# Mutations at the interface of a minibinder and a TIGR02647 family protein

The target was a small protein of the TIGR02647 family, and the sequence used may represent a single domain of it.

Target sequence: MSYTPELVAELEILVLFPLDSTKEGLKVHQTAAPTAIAAAKRLHAKGLIDQPDGGYLTSLGRDAAEQAQTLLTILTTATTKEAA

The binding site centred on a target loop running from Glu24 to Ala32, which mixes charged and polar side chains with the hydrophobic Leu26 and Val28. It also took in the target's loop residues Phe17 and Pro18 and its helical residues Ile13, Leu16 and Ala36.

The starting design was a minibinder of 93 residues: SSKKLSKKERKEVAEEVLEEIEEYLEEGGEPDEFEPKASYKELDQVADAFVDYGEENYPGKVPTTYQGPSALFRQIAKDKKLLKIFKEFVKNQ

The predicted pose of the binder on its target:
Amino acid sequence: MSYTPELVAELEILVLFPLDSTKEGLKVHQTAAPTAIAAAKRLHAKGLIDQPDGGYLTSLGRDAAEQAQTLLTILTTATTKEAA
Amino acid sequence: SSKKLSKKERKEVAEEVLEEIEEYLEEGGEPDEFEPKASYKELDQVADAFVDYGEENYPGKVPTTYQGPSALFRQIAKDKKLLKIFKEFVKNQ
């Protein structure tokens, strides 16, 4: 299994959601890139977000977004270790 | 639909938000803490129109994915170039 471009686009949307509050969600505006619009629709179809253009994370969506953010942090931190 | 702002009402909300941002920054406020006073529905309609304006006139310079209208206005407060575009938007309403 690999990260397809479509899965990467979904991860990019997931990491944009706020994780420290449920007051705000996400809006993918109608002028966003077609790949972002399509990724949001797929996330909605998978039951990860409650609207096709963002809205709020579901319980499963929050679990996924937390993992995506943690992975992104680990990968970006590892590449910045100076001597390594 | 019964909550949709008229063009004039939307312009007034946009002007109020701009004034709030400018005053907040002049007072030395932290952009990431800025909180506009208008309701979510009013802010959302202003944000929606602003993003349309930005994509029409400055493609790629205005966020098209954001954590809701308050978060967008915090981004505007933080980014001088984005604030300049927002000022133009308000004037052109």
């Amino acid at each position: 299994m690999s990260y397809t471009p479509e899965l990467v686009a979904e991860l990019e949307i997931l990491v944009l959601f706020p994780l420290d509050s449920t007051k705000e969600g996400l809006k993918v505006h109608q002028t966003a890139a077609p790949t972002a619009i399509a990724a949001a629709k797929r996330l909605h179809a998978k039951g990860l977000i409650d609207q096709p253009d963002g809205g709020y994370l579901t319980s499963l969506g929050r679990d996924a977004a937390e993992q995506a953010q943690t992975l992104l942090t680990i990968l970006t931190t590892a590449t910045t270790k100076e001597a390594a | 639909s019964s909550k949709k702002l008229s063009k004039k009402e939307r312009k007034e909300v946009a002007e109020e938000v701009l004034e709030e941002i400018e005053e907040y920054l002049e007072e030395g406020g932290e952009p990431d803490e800025f909180e506009p006073k208008a309701s979510y529905k009013e802010l959302d309609q202003v944000a929606d129109a602003f993003v349309d304006y930005g994509e029409e006139n400055y493609p790629g310079k205005v966020p098209t994915t954001y954590q809701g209208p308050s978060a967008l206005f915090r981004q505007i407060a933080k980014d001088k170039k984005l604030l300049k575009i927002f000022k133009e938007f308000v004037k052109n309403q």

In the starting complex, a binder loop lay along the target loop, with binder Thr64 and Tyr66 hydrogen bonded backbone to backbone with target His29 and Lys27, respectively. The binder's second helix met target His29 and Thr31, and its third helix reached target Glu24.

All structures and binding changes described here were predicted by computation, not observed in experiments. Each round made one mutation in the parent, the best design at that point, and was judged against it.

## The binder loop and second helix

In round 1, the G68T variant was predicted to engage the target far less strongly than the parent did. Gly68, in the binder loop, had only grazed target Glu24 and Gly25, yet with threonine the complex could not be modelled reliably. Glycine can adopt backbone angles and fit spaces that a branched residue cannot, so the loop may have depended on it for its shape. Gly68 was retained.

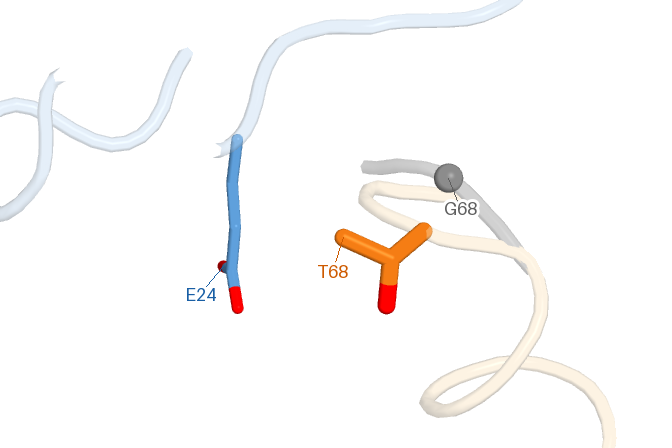
G68T near target Glu24, with the old side chain in gray, the new one in orange and the target in blue. Each close-up shows one of several predicted models, with close polar atoms joined by dashes; a bond that most other predictions lack is treated as absent in the text.

Under E55Y, in round 2, interaction with the target was predicted to be favoured. Glu55, in the binder's second helix, had rested against target Thr31, and tyrosine did the same, so the contacts alone did not explain the gain. A neutral side chain may suit the uncharged threonine better than a carboxylate, which is costly to shield from water. This variant became the parent.

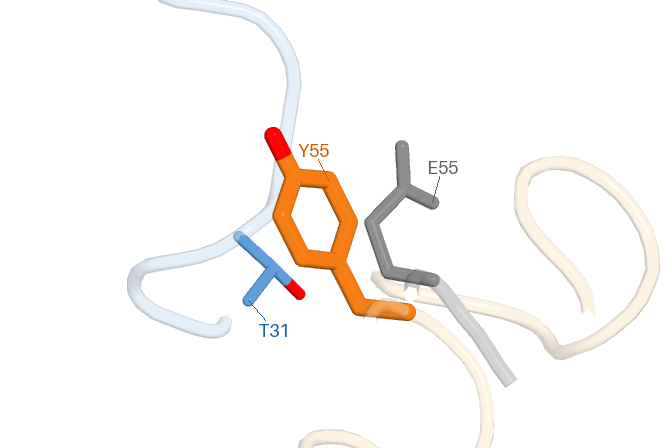
E55Y beside target Thr31.

The computed verdict on T64E, in round 3, was essentially unchanged binding. Glutamate preserved this loop position's backbone bond to target His29 and its packing against Thr31 and Ala32, while adding hydrogen bonds to Thr31 and the Ala32 backbone. Elsewhere, binder Asp48 exchanged its hydrogen bonds to His29 for packing and formed a salt bridge with target Lys27, and binder Asp52 bonded to His29. The rearranged polar network brought no net benefit, and Thr64 stayed.

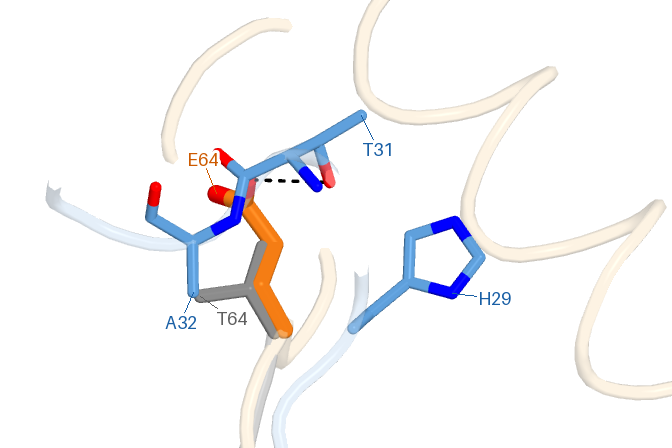
T64E with target His29, Thr31 and Ala32.

In round 4, the predicted outcome of Y66Q was a greatly destabilized complex. Binder Tyr66 had both paired with the backbone of target Lys27 and packed against that residue, whereas the glutamine variant had no dependable bound arrangement. An aromatic ring offers a broad surface to the hydrocarbon stem of lysine, which glutamine probably could not replace. The mutation was discarded.

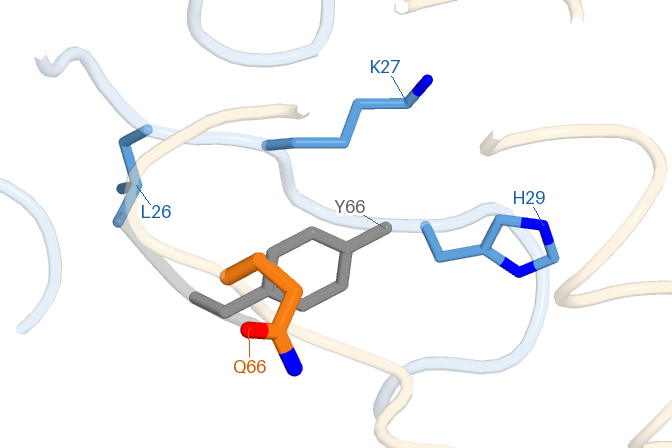
Y66Q with target Leu26, Lys27 and His29.

For D48Q, in round 5, predicted binding was down, and the parent stood. Asp48, in the binder's second helix, had hydrogen bonded to target His29 through backbone and side chain, while glutamine merely leaned against it. A new bond from binder Asp52 to His29 evidently did not compensate. Because T64E had displaced the same Asp48 bonds without penalty while adding others, the wider polar network may have mattered more than any particular bond.

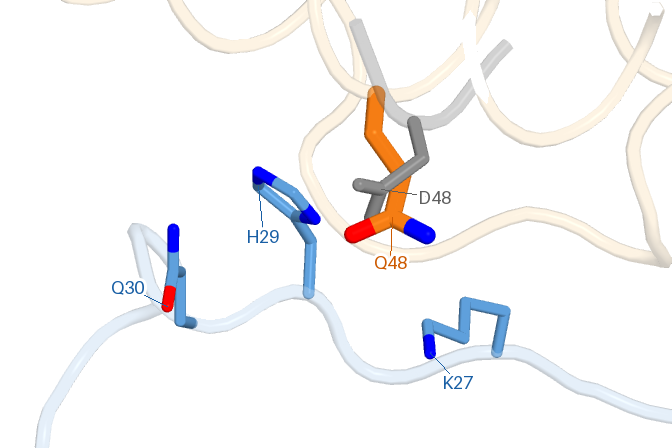
D48Q with target Lys27, His29 and Gln30.

The T65P variant of round 6 was modelled as engaging the target much more weakly than the parent, and was dropped. Binder Thr65 had sat against a hydrophobic patch formed by target Leu16, Leu26 and Val28, but with proline no convincing complex emerged. Proline restricts the backbone, and here it probably distorted the stretch between the binder residues that paired with the target loop.

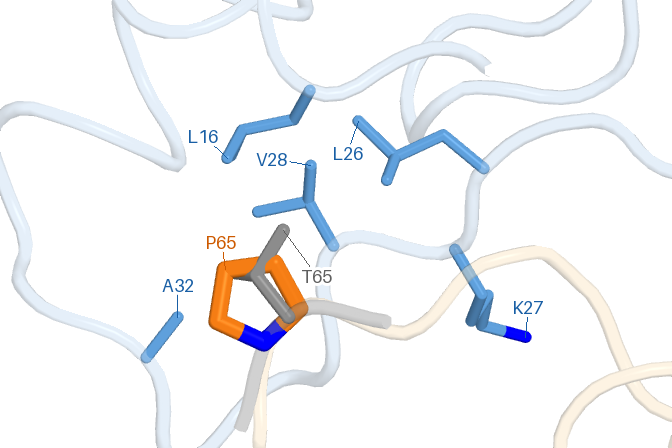
T65P with target Leu16, Leu26, Lys27, Val28 and Ala32.

## The flanking helices and the hydrophobic patch

With S70K, in round 7, the predicted interaction was largely unaffected. Ser70, in the binder's third helix, had made only marginal contact with target Glu24. Lysine packed against that glutamate, and the backbones of binder Lys70 and Ala71 hydrogen bonded to it, but no salt bridge appeared despite the opposite charges. The added contacts gave no clear advantage, and the mutation was not kept.

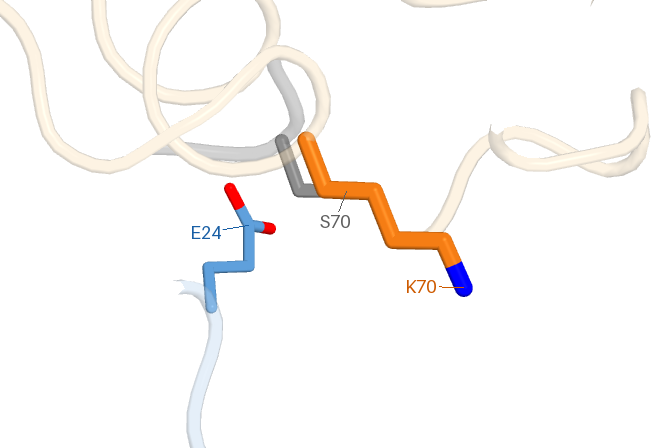
S70K beside target Glu24.

In round 8, the verdict on T65F was sharply reduced binding in the prediction. Threonine had fitted against target Leu16, Leu26 and Val28, whereas the phenylalanine variant could not be placed on the target with confidence. Although a hydrophobic residue matches this patch chemically, the ring was probably too bulky to fit while the loops stayed paired. The parent was unchanged.

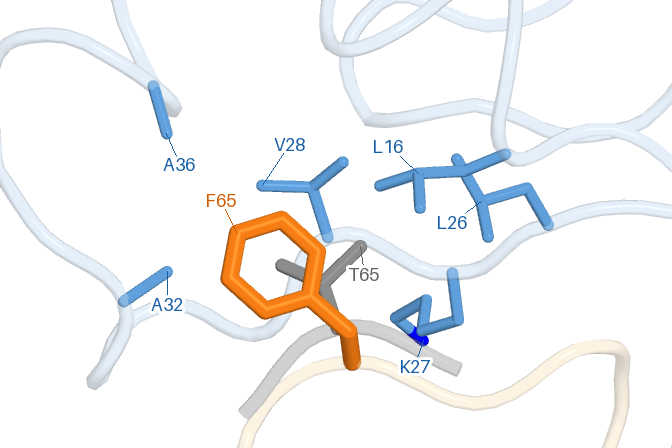
T65F with target Leu16, Leu26, Val28, Ala32 and Ala36.

The modelled outcome of A71Y, in round 9, was a less stable complex, so alanine remained. Both residues at this position in the binder's third helix only brushed target Glu24, and binder Gln67 even gained a backbone bond to target Gly25. These contacts did not account for the loss, although the larger side chain may have been awkward to accommodate.

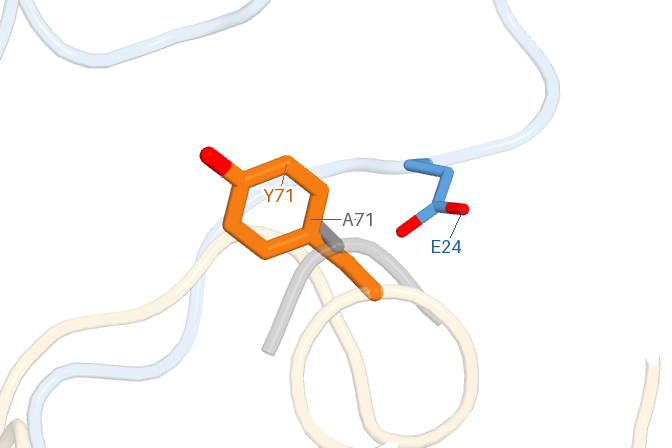
A71Y near target Glu24.

For Y55Q, in round 10, predicted binding was about flat. Glutamine lay against target Thr31 as tyrosine had, although binder Thr65 lost touch with target Val28. Together with round 2, this suggested that position 55 benefited more from losing its negative charge than from acquiring a ring. Tyr55 stayed in the parent.

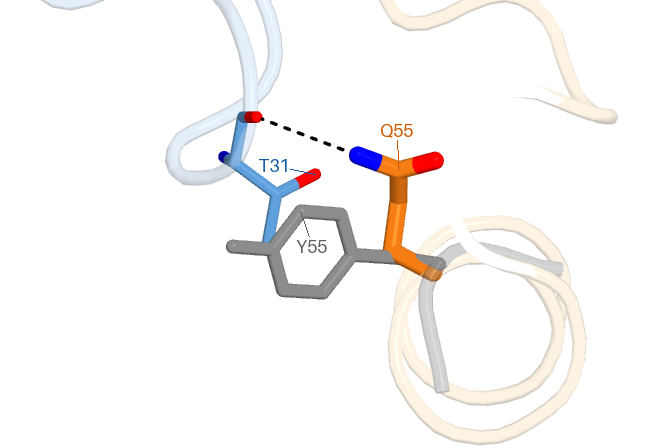
Y55Q beside target Thr31.

## Around the paired loops

In round 11, the Y66R variant was predicted to bind far less strongly than the parent and was set aside. The backbone pairing and packing of binder Tyr66 with target Lys27 gave way to an uncertain placement of the binder. Arginine removed the ring and put a positive charge near the lysine, although the glutamine result suggested that losing tyrosine was damaging even without repulsion.

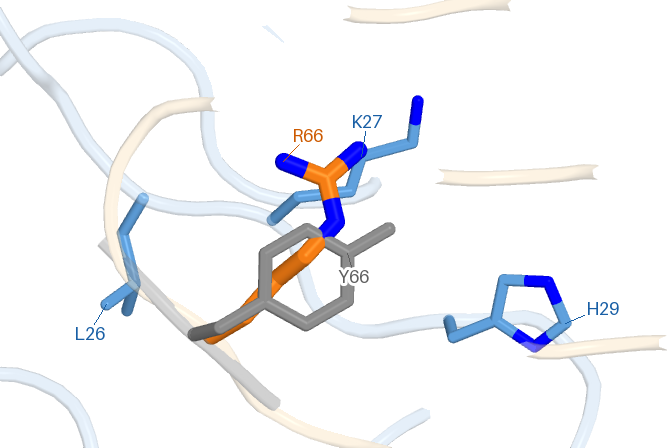
Y66R with target Leu26, Lys27 and His29.

Under Q67A, in round 12, the computed interaction was heavily disfavoured. Gln67, in the binder loop, had hydrogen bonded to the backbone of target Leu16 and rested on Pro18, while the alanine variant yielded no reliable complex. A methyl group has neither the reach nor the bonding capacity of an amide, so the loop probably lost an anchor. The mutation was rejected.

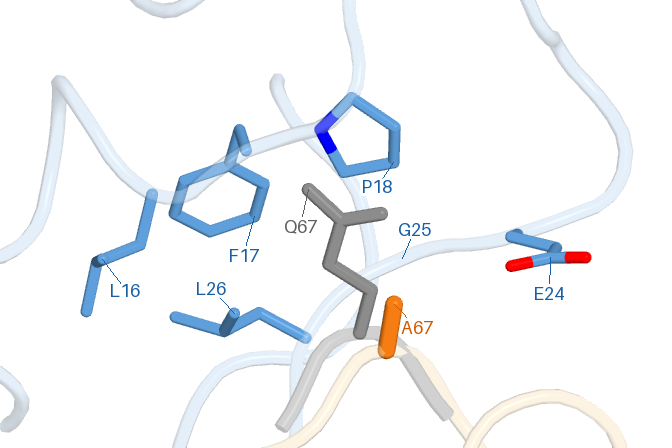
Q67A with target Leu16, Phe17, Pro18 and Gly25.

The predicted verdict on Y66D, in round 13, was greatly reduced binding. Aspartate might in principle attract target Lys27, but no well-defined interface replaced the one in which tyrosine had packed against that residue. A complementary charge was apparently no substitute for the ring's surface, and binder Tyr66 was again retained.

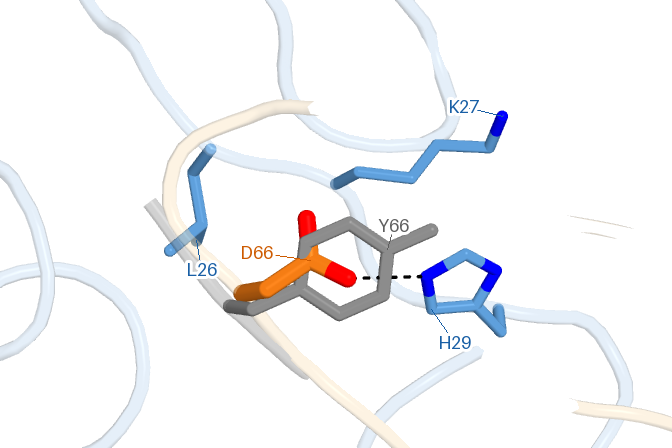
Y66D with target Leu26, Lys27 and His29.

In round 14, the computed outcome of Q67N was a more stable complex. Asparagine, shorter by one methylene group, gave up the packing on target Pro18 but kept the hydrogen bond to the Leu16 backbone and also bonded to the backbone of Gly25. The shorter amide seemed better placed to bridge these separate segments of the target, and it has less flexibility to lose on binding. Q67N joined E55Y in the parent.

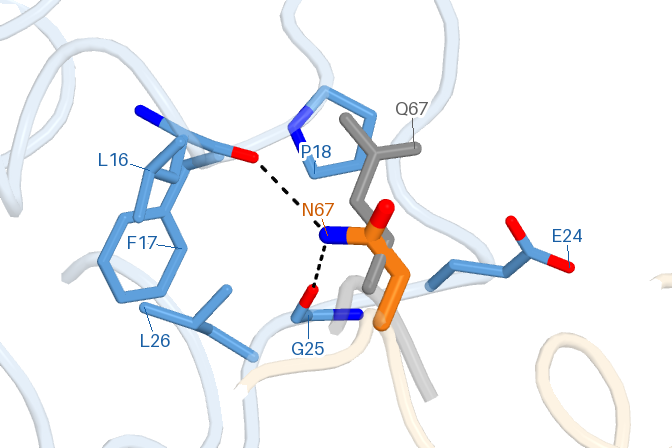
Q67N with target Leu16, Phe17, Pro18 and Gly25.

For S70G, in round 15, the prediction was little change in binding. Neither serine nor glycine at this binder position held a persistent contact with the target, which suggested that the serine hydroxyl contributed little to the interface. The mutation was not carried forward.

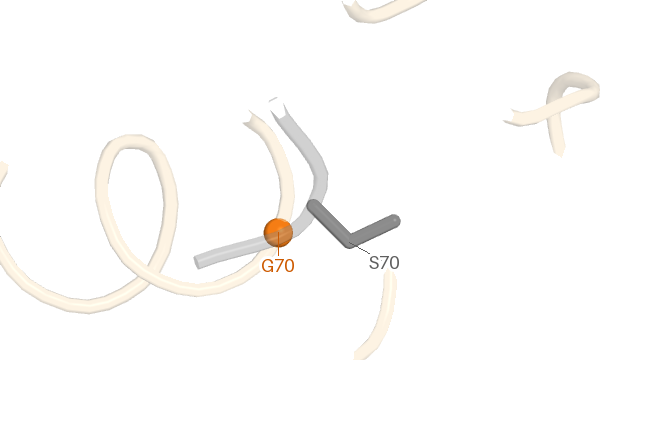
S70G, with no target residue near enough to be drawn.

The T65I variant of round 16 was predicted to engage the target more strongly than the parent did. Binder Thr65 had packed against target Leu26 and Val28 in this parent, and isoleucine kept those contacts while extending to Ala32. Isoleucine branches next to the backbone, as threonine does, but replaces the hydroxyl with an ethyl group. It probably covered the patch more fully without the constraint of proline or the bulk of phenylalanine, and the variant became the parent.

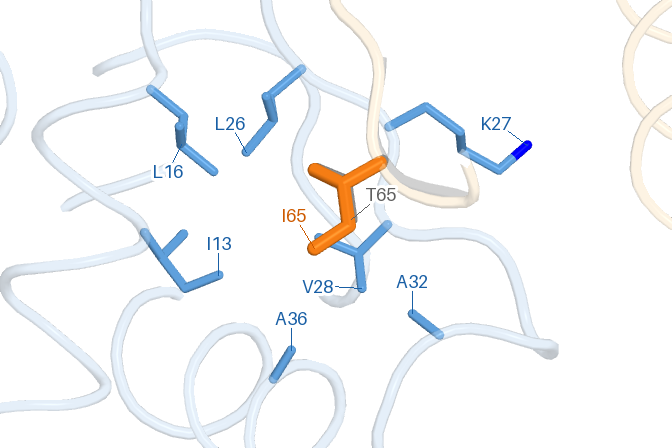
T65I with target Ile13, Leu16, Leu26, Val28, Ala32 and Ala36.

With Y66T, in round 17, the modelled interaction was strongly disfavoured. Threonine kept the backbone bond to target Lys27 but no longer packed against it, instead touching and hydrogen bonding to His29. Binder Asp48 gained a salt bridge with Lys27 and lost its backbone bond to His29, while binder Ile65 traded target Ala32 for Leu16. Since the backbone pairing survived, this round offered the clearest sign that the tyrosine side chain itself mattered. The parent was kept.

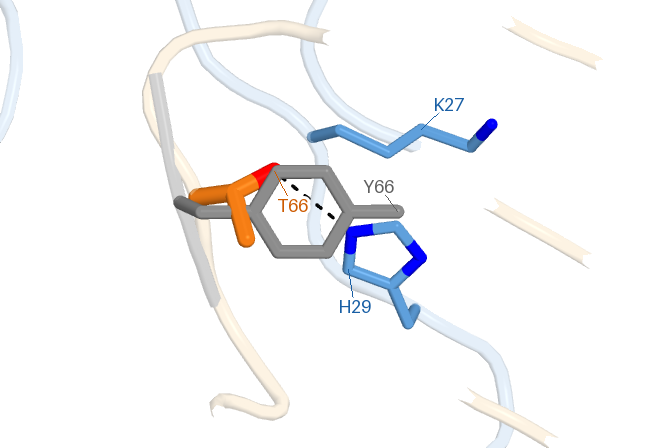
Y66T with target Lys27 and His29.

## The third helix and target Glu24

In round 18, the computed verdict on R74E was reduced binding. Binder Arg74 had formed a salt bridge with target Glu24, whereas glutamate made no lasting contact with the target. Reversing the charge presumably turned attraction into repulsion, and a new hydrogen bond from binder Ser70 to Glu24 did not make up the difference. Arg74 was retained.

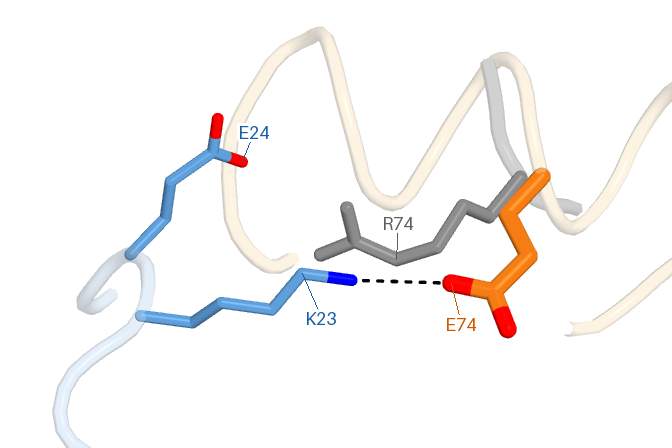
R74E with target Lys23 and Glu24.

For S70N, in round 19, predicted binding was roughly level, and the parent stood. Asparagine, like serine, only skimmed target Glu24. As with lysine and glycine, the result was consistent with a tolerant binder position at the rim of the interface.

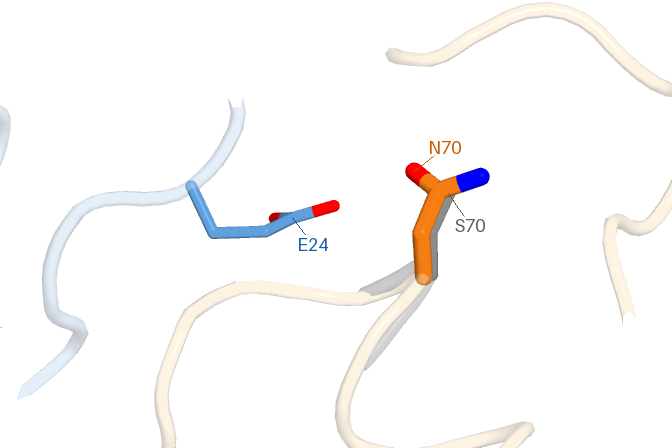
S70N near target Glu24.

## The complete interface

The best design was the parent established in round 16, carrying E55Y, T65I and Q67N. It was predicted to bind far better than the starting design, and its interface was modelled with confidence.

Final sequence: SSKKLSKKERKEVAEEVLEEIEEYLEEGGEPDEFEPKASYKELDQVADAFVDYGYENYPGKVPTIYNGPSALFRQIAKDKKLLKIFKEFVKNQ

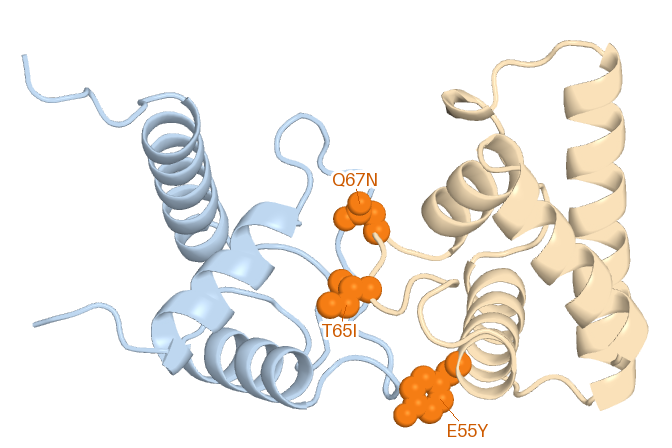
The whole final complex, with the target in pale blue, the binder in pale orange and the side chains that differ from the start as orange spheres.

The predictions favoured a binder loop that paired its backbone with target Lys27 and His29 through positions 66 and 64. Within that loop they favoured a medium-sized, branched hydrophobic residue at 65 against target Leu26, Val28 and Ala32, tyrosine at 66 against Lys27, a short amide at 67 between the Leu16 and Gly25 backbones, and glycine at 68.

On the binder's helices, they favoured aspartate at 48 facing target His29, a neutral residue at 55 against Thr31, and a positive side chain such as arginine at 74 opposite Glu24. Binder Asp44, Val51 and Asp52 also contacted target Lys27, His29 and Gln30, respectively, in the final model, but were never varied. Position 70 tolerated every replacement tried, and position 64 accepted glutamate.

The changes most to be avoided lay in the binder loop, where proline or phenylalanine at 65, every tested replacement of Tyr66, alanine at 67 and threonine at 68 brought large predicted losses. Glutamine at 48, tyrosine at 71 and a negative charge at 74 brought smaller ones. Extra polar contacts at the rim did not improve predicted binding, whereas modest adjustments of side-chain length and polarity within the loop did.